# Side-chain changes in a nanobody designed against Spo0A

The target was sporulation initiation factor Spo0A from an unclassified Clostridium, possibly a single domain of it: MKTAKKVEHLIRRLGANGSYIGFHFTVAAVTKSIKDRRLLLYITKGVYLEVALENNTTVKCVERDIRTVIEVIWKYGDRELLNLVAGRELKEKPNNREFIDMLARFVEEEEPESRDAAITEADIKEDIKEADIKEDP

The starting binder was a nanobody of 119 residues: QVQLVESGGGLVQAGGTLKLSCAASGSTDGIFLMAWYRQAPGKQRELVASIFDGKNTFYADSVKGRFTISKDNAENTLYLRMNSLKPEDTAVYYCKASKDSSGYTEIYWGQGTQVTVSS

Predicted starting complex, target first:
Amino acid sequence: MKTAKKVEHLIRRLGANGSYIGFHFTVAAVTKSIKDRRLLLYITKGVYLEVALENNTTVKCVERDIRTVIEVIWKYGDRELLNLVAGRELKEKPNNREFIDMLARFVEEEEPESRDAAITEADIKEDIKEADIKEDP
Amino acid sequence: QVQLVESGGGLVQAGGTLKLSCAASGSTDGIFLMAWYRQAPGKQRELVASIFDGKNTFYADSVKGRFTISKDNAENTLYLRMNSLKPEDTAVYYCKASKDSSGYTEIYWGQGTQVTVSS
């Protein structure tokens, strides 16, 4: 099964579907992050920009619409499956970067890649805040 | 239409081992997630362990390292091997299955099996 189809099936099982505009953006964002994790490190200039260009929309719209999908999953979706995907019990709604990262890692593991390569929360904050400058000067 | 039947519960001394089984029958195609939940008297039902697609597993912190979830896909049977049992593990244990059905998730529960751990 193609990676994008695996991602689509997982997000649907989590509780979102194609009636949300952000569904397709979220599938694309996770799929691209599986193929190139650097796109997620530079989320605005990386994965959001690529998704926005492919869908003739803006980075701001991509960010917002993905956030809405995550809110739907958090409030009305399968929390048991979400925790399984995360590998831990989530105490609060994940942000876009965290959500995309954990889904990408989960789908990637179906291709026996090590979980030890996963970026920690501390590593993400340090690297991303310095490299992912939202305000393009 | 999925039927889930749990077995293997009983009385065991603290430190002991028990193996629960949950046989799934009926229209089992499309089951993607199975889980064990438990409910102690006066408490809410809580997740113990789950297994996605027969392989990816998750455990509650309270049982991690002591319990092992597994599934026999040929027999459509979910297992929970419980080691180093504590009185706090005393509860009714329920099997749950989540099934993909024409774009919707159907949830099925078993009847439960009692596990009692004496000190």

The site comprised the target's helical residues Leu10, Arg13, Glu80, Leu81, Asn83, Leu84, Phe106, Glu109, Glu110 and Pro112, together with loop residues Asp78, Gly87, Arg88, Glu89 and Glu111. Numbering runs sequentially along each chain and follows no antibody scheme. All structures and binding effects described here are model predictions, and experiments might show otherwise.

In the starting model, the binder's Leu33, Tyr37, Leu47, Ser50 and Lys96 surrounded the target's Glu80, while its Phe32 and Asp100 met Arg13. The binder's Phe52, Asn56 and Phe58 covered a largely hydrophobic surface that included Leu84 and Phe106. Each variant was made from the running best and compared with it.

## Variant 1: N56S

With N56S in CDR2, predicted binding was stronger. The binder's Asn56 had rested against the target's Phe106, and Ser56 did the same. A smaller polar side chain may sit more easily beside that ring, although the contacts alone did not explain the gain. The change was carried forward.

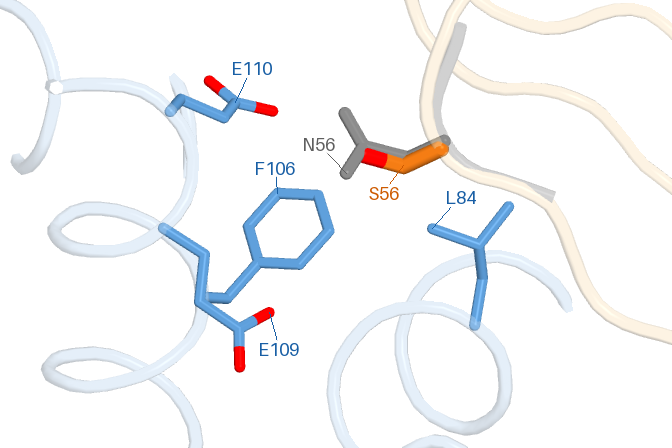
N56S near the target's Leu84 and Phe106, with the old side chain in gray, the new one in orange and target residues in blue. Here and below, any dashes link polar atoms that lie close in one sampled model; only those that persist from model to model count as bonds in the text.

## Variant 2: I51D and F58R

Combining I51D and F58R in CDR2 was predicted to destabilize the complex greatly. The binder's Ile51 had only grazed the target's Leu84, whereas Phe58 had lain across Asn83, Leu84 and the Gly87–Glu89 loop. The variant could not be placed reliably on the target. Either new charge may have been poorly accommodated in place of a hydrophobic group, and neither was kept.

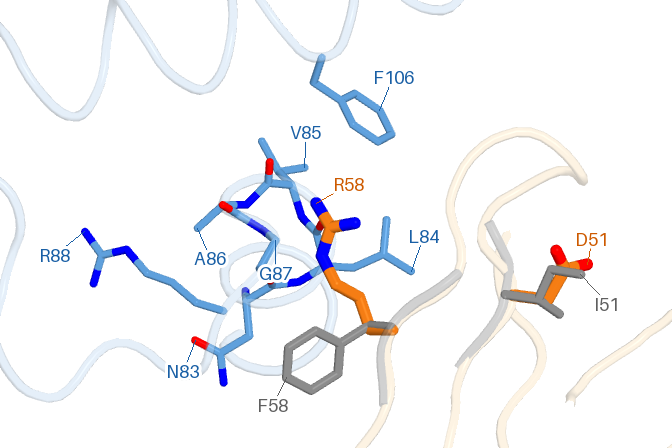
I51D and F58R laid onto the earlier design's pose, near the target's Asn83 to Arg88 and Phe106.

## Variant 3: K55R and S98T

Predicted binding became stronger with K55R in CDR2 and S98T in CDR3. Neither original residue had made a lasting contact with the target. The binder's Arg55 now formed a hydrogen bond to the backbone of the target's Glu110, despite lying near the like charge of Arg115, and Thr98 brushed the target's Asp78. The gain could not be assigned to either change alone, and both entered the running best.

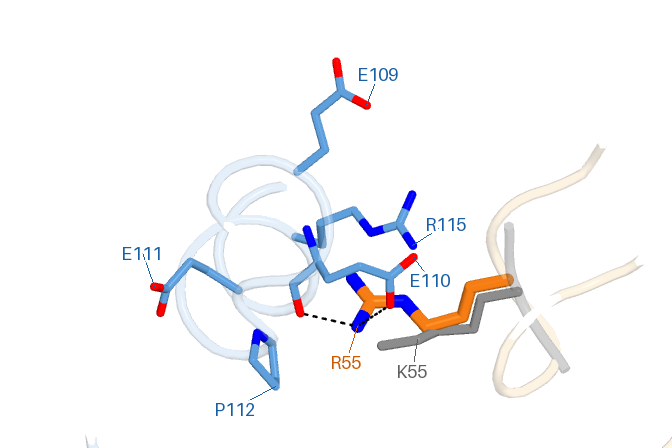
K55R beside the target's Glu109 to Pro112 and Arg115.

## Variant 4: S50Y

S50Y in CDR2 made predicted binding much weaker. The binder's small Ser50 had fitted against the target's Glu80, among several other binder side chains. With tyrosine there, no dependable binding arrangement emerged, perhaps because the ring had no room in so crowded a spot. Serine was retained.

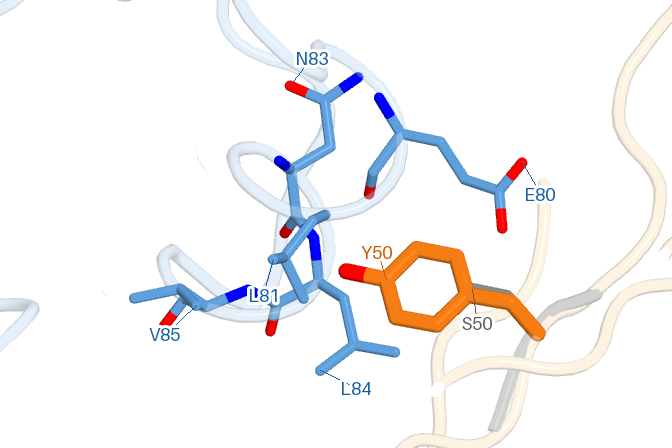
S50Y laid onto the earlier design's pose, near the target's Glu80, Leu81 and Leu84.

## Variant 5: F52Y

The CDR2 change F52Y was predicted to stabilize the complex. In the running best, the binder's Phe52 had touched the target's Leu10, Leu81, Leu84, Phe106 and Glu110. Tyr52 gave up Glu110 but kept the hydrophobic contacts, and it both pressed against and hydrogen-bonded to Arg13. The binder's Asp53 also gained a salt bridge to that arginine.

Tyrosine seemed suited to this boundary, offering a ring to the nonpolar patch and a hydroxyl to its charged edge. This variant became the running best.

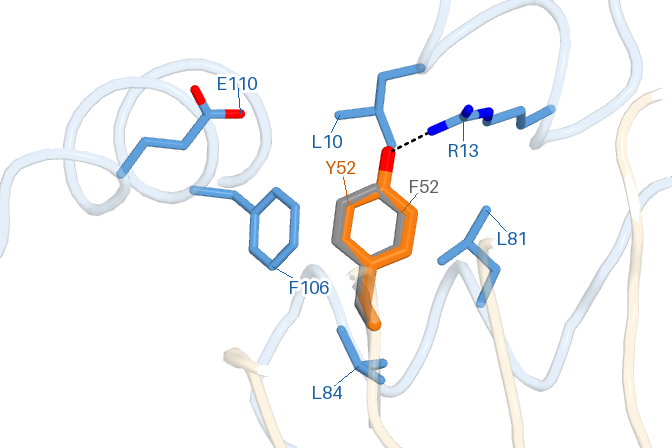
F52Y among the target's Leu10, Arg13, Leu81, Leu84, Phe106 and Glu110.

## Variant 6: Y52M

Predicted binding was far weaker after Y52M. The binder's Met52 still met the target's Leu81, Leu84 and Phe106, but it lost Leu10 and all contact with Arg13, including the hydrogen bond. A flexible hydrophobic chain apparently could not replace the broad ring and its polar tip, so Tyr52 stayed.

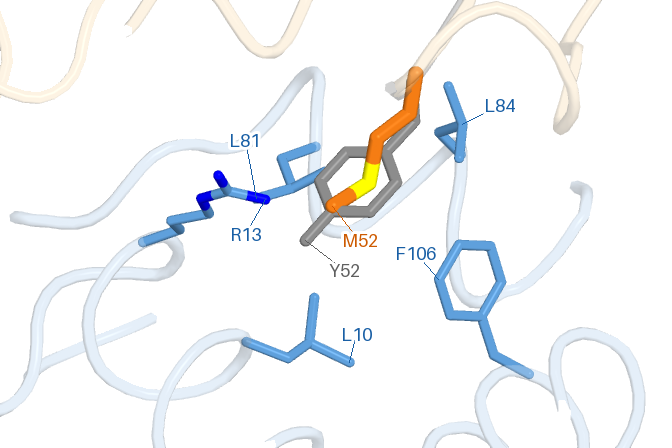
Y52M with the old binder laid onto the new pose, near the target's Leu10, Arg13, Leu81, Leu84 and Phe106.

## Variant 7: R55Q and F58L

Together, R55Q and F58L left predicted binding about the same. The binder's Gln55 lost the hold that arginine had on the target's Glu110. Leu58 preserved the contacts with Asn83, Leu84 and Gly87 but fell short of Arg88. These peripheral interactions seemed to contribute little, and the running best was unchanged.

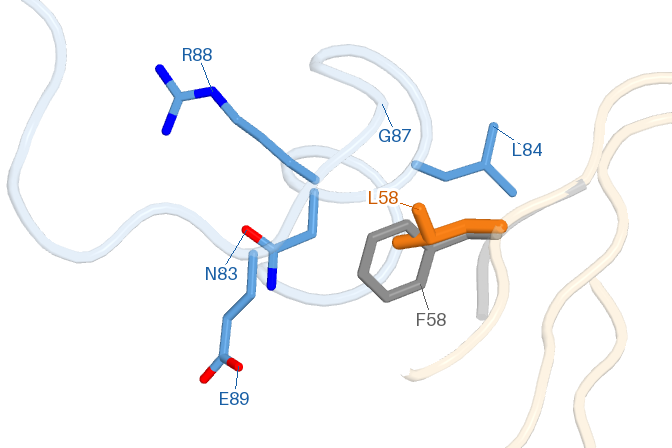
F58L beside the target's Asn83, Leu84 and Gly87 to Glu89.

## Variant 8: F58W and D100N

A large destabilization was predicted for F58W combined with the CDR3 change D100N. Of the target residues that the binder's Phe58 had covered, Trp58 touched only Leu84. Neutral Asn100 made just a glancing contact with the target's Arg13, where aspartate had formed a salt bridge. Poor fit of the larger ring, loss of the charge pair, or both could have been responsible. The pair was discarded.

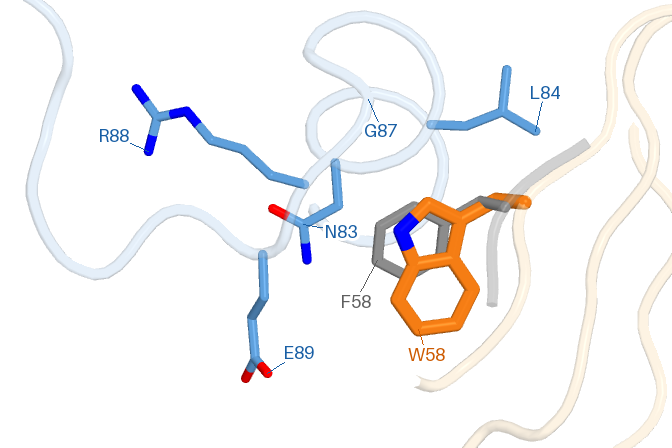
F58W near the target's Asn83, Leu84 and Gly87 to Glu89.

## Variant 9: T57M and F58L

T57M and F58L, both in CDR2, had no appreciable effect on predicted binding. The binder's Thr57 had skimmed the target's Leu84, and Met57 found no consistent partner. Leu58 this time matched the contacts of phenylalanine, including Arg88, again suggesting that position 58 did not require a ring. The binder's Arg55 also lost its hydrogen bond to Glu110. Neither change was adopted.

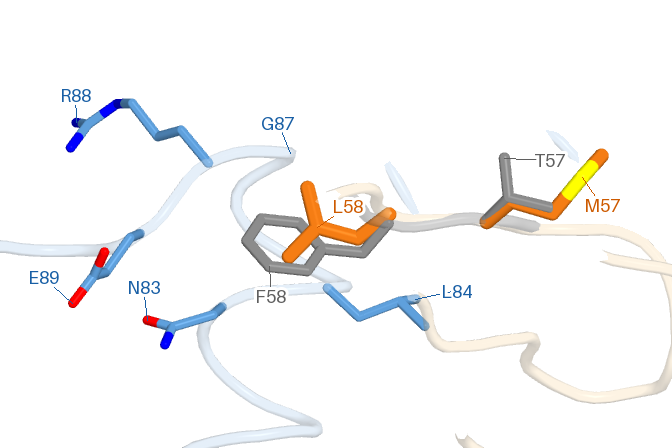
T57M and F58L near the target's Asn83, Leu84 and Gly87 to Glu89.

## Variant 10: L33M and Y52V

Pairing L33M in CDR1 with Y52V weakened predicted binding severely. The binder's Leu33 had sat against the target's Glu80 and Leu81, and Tyr52 had spanned the hydrophobic patch and Arg13. The variant's position on the target was uncertain. Valine was probably too short to stand in for tyrosine, although Met33 may also have contributed. Both changes were dropped.

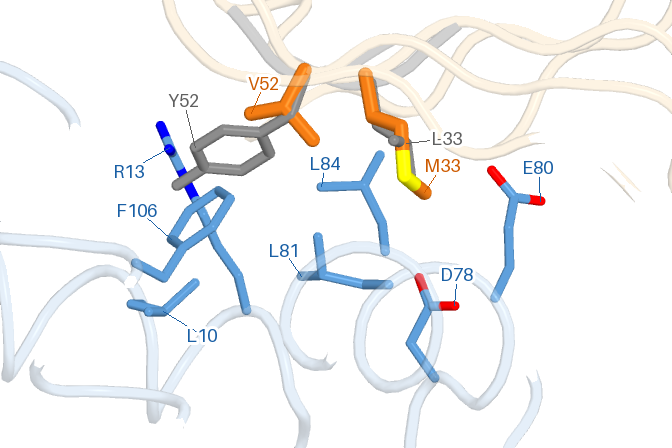
L33M and Y52V laid onto the earlier design's pose, near the target's Arg13, Glu80, Leu81, Leu84 and Phe106.

## Variant 11: S50K and R55Y

S50K with R55Y was predicted to destabilize the complex substantially. The changes replaced the binder residues that had met the target's Glu80 and Glu110, respectively, and no credible arrangement of the complex was found. Lysine might seem a natural partner for Glu80, but its bulk may have crowded position 50, as suspected for tyrosine earlier. Tyr55 could not be ruled out as a cause, and the running best stood.

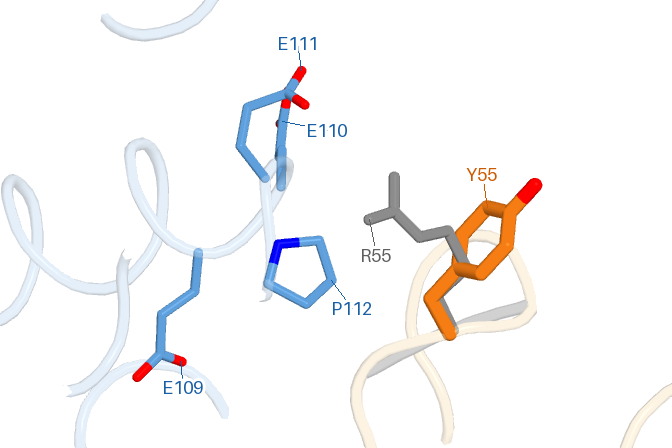
R55Y laid onto the earlier design's pose, beside the target's Glu109 to Pro112.

## Variant 12: R55K

Predicted binding was essentially unchanged by the reversion R55K. The binder's Lys55 made no persistent contact, giving up both the hydrogen bond to the target's Glu110 backbone and the packing against that residue. This isolated change suggested that the interaction was dispensable, at least with Tyr52 present. Arg55 nevertheless remained in the running best.

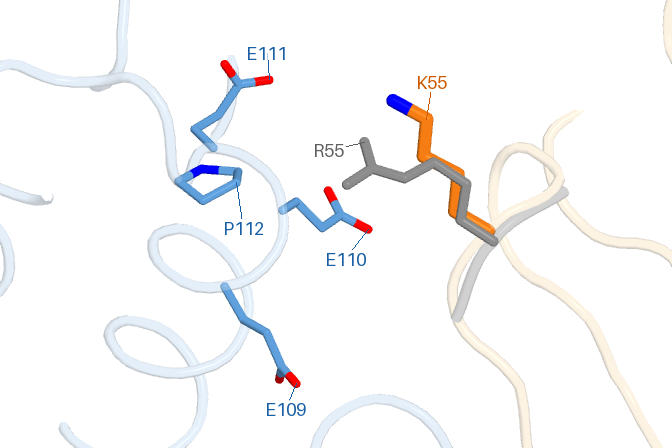
R55K beside the target's Glu109 to Pro112.

## Variant 13: Y52R and F58L

The variant carrying Y52R and F58L showed much weaker predicted binding. Its placement was too uncertain to tell what became of the contacts made by the binder's Tyr52 and Phe58. Since Leu58 had been tolerated in other variants, Arg52 was the likelier cause. It would have brought a positive charge onto the target's hydrophobic patch and close to Arg13. The variant was set aside.

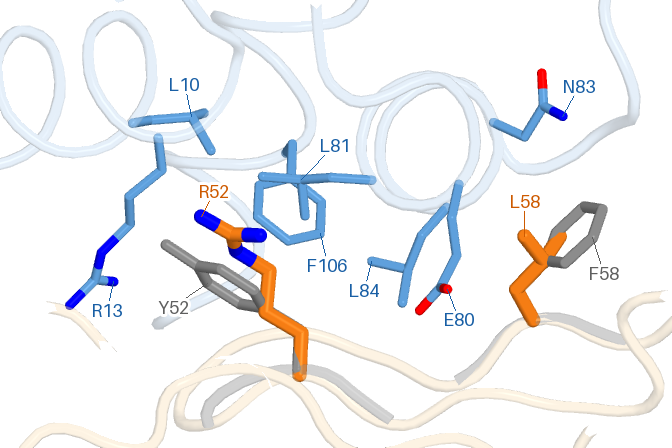
Y52R and F58L laid onto the earlier design's pose, near the target's Leu10, Arg13, Leu81, Leu84 and Phe106.

## Variant 14: A35G

A35G in CDR1 made little difference to predicted binding. The binder's Ala35 and its replacement both made only marginal contact with the target's Glu80, so the methyl group seemed unimportant. Elsewhere, the hydrogen bond from the binder's Arg55 to Glu110 lapsed again without evident cost. Alanine was kept.

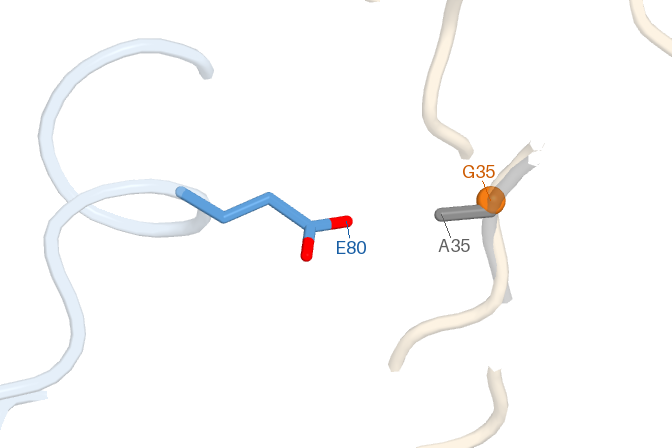
A35G next to the target's Glu80.

## Variant 15: F32L

The CDR1 change F32L sharply reduced the predicted stability of the complex. The binder's Phe32 had lain against the target's Arg13, and the leucine variant yielded no trustworthy bound structure. An aromatic face can attract arginine's charged group through a cation–π interaction, which leucine cannot provide and which may have mattered here. Phe32 was retained.

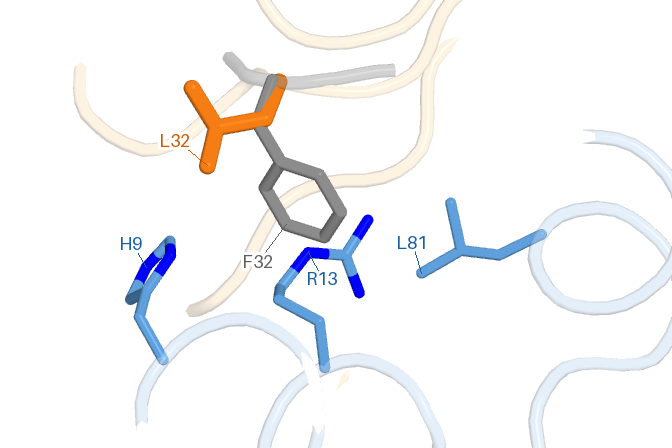
F32L laid onto the earlier design's pose, near the target's His9, Arg13 and Leu81.

## Variant 16: F32W and S56D

With F32W and S56D, predicted binding was far weaker. The binder's Trp32 kept the contact with the target's Arg13 and added Leu81, while Asp56 touched Phe106 as serine had. However, the binder's Leu33 lost Leu81, and its Tyr52 lost Leu10. The larger ring may have displaced its neighbors, or the carboxylate may have been unfavorable beside Phe106. Neither change was carried forward.

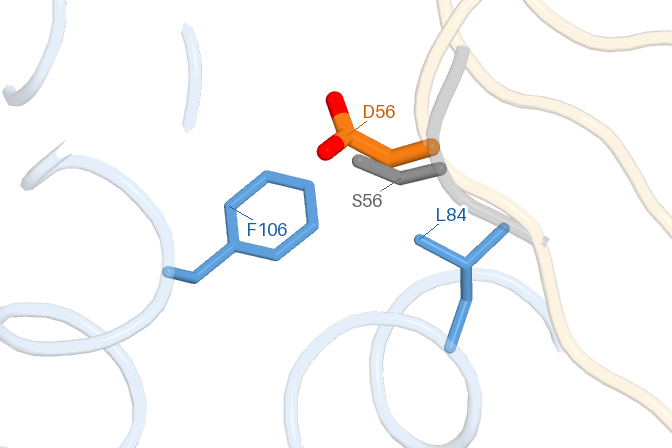
S56D near the target's Leu84 and Phe106.

## The final design

The best design overall was variant 5, which carried F52Y, K55R, N56S and S98T. Its interface was modelled with confidence, and its predicted binding was much stronger than that of the starting nanobody.

Its sequence was: QVQLVESGGGLVQAGGTLKLSCAASGSTDGIFLMAWYRQAPGKQRELVASIYDGRSTFYADSVKGRFTISKDNAENTLYLRMNSLKPEDTAVYYCKATKDSSGYTEIYWGQGTQVTVSS

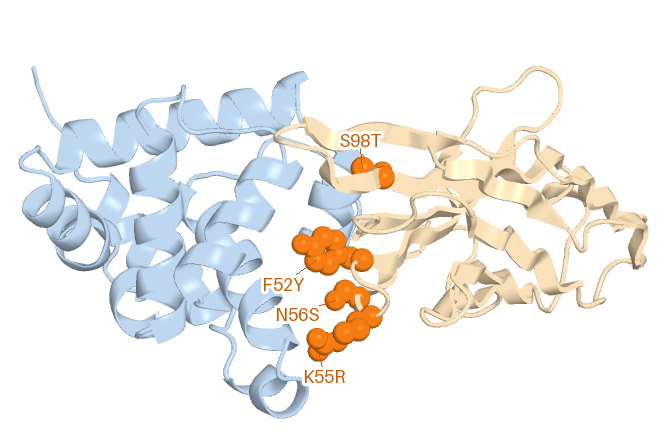
The whole final complex, with the target in pale blue, the binder in pale orange and side chains that differ from the start as orange spheres.

## What the predictions favored at this site

The modelled interface rested on the target's hydrophobic patch of Leu10, Leu81, Leu84 and Phe106, flanked by Arg13 and Glu80. The predictions favored an aromatic residue at binder position 52, particularly tyrosine, which covered the patch and hydrogen-bonded to Arg13. That arginine also engaged the binder's Phe32, Asp53 and Asp100. Around Glu80, the favored arrangement kept a small Ser50, with Leu33 and Leu47 providing packing, Tyr37 a hydrogen bond and Lys96 a salt bridge, although these last residues were never varied alone.

Toward the edge, serine was preferred to asparagine at binder position 56, position 58 accepted phenylalanine or leucine, and position 55 tolerated arginine, lysine or glutamine. The clearest things to avoid were bulk at position 50 and loss of the ring at 32 or 52. Tryptophan at 32 or 58, new charges at 51, 56 or 58, and a neutral residue at 100 also warranted caution, though each was tested only alongside another change.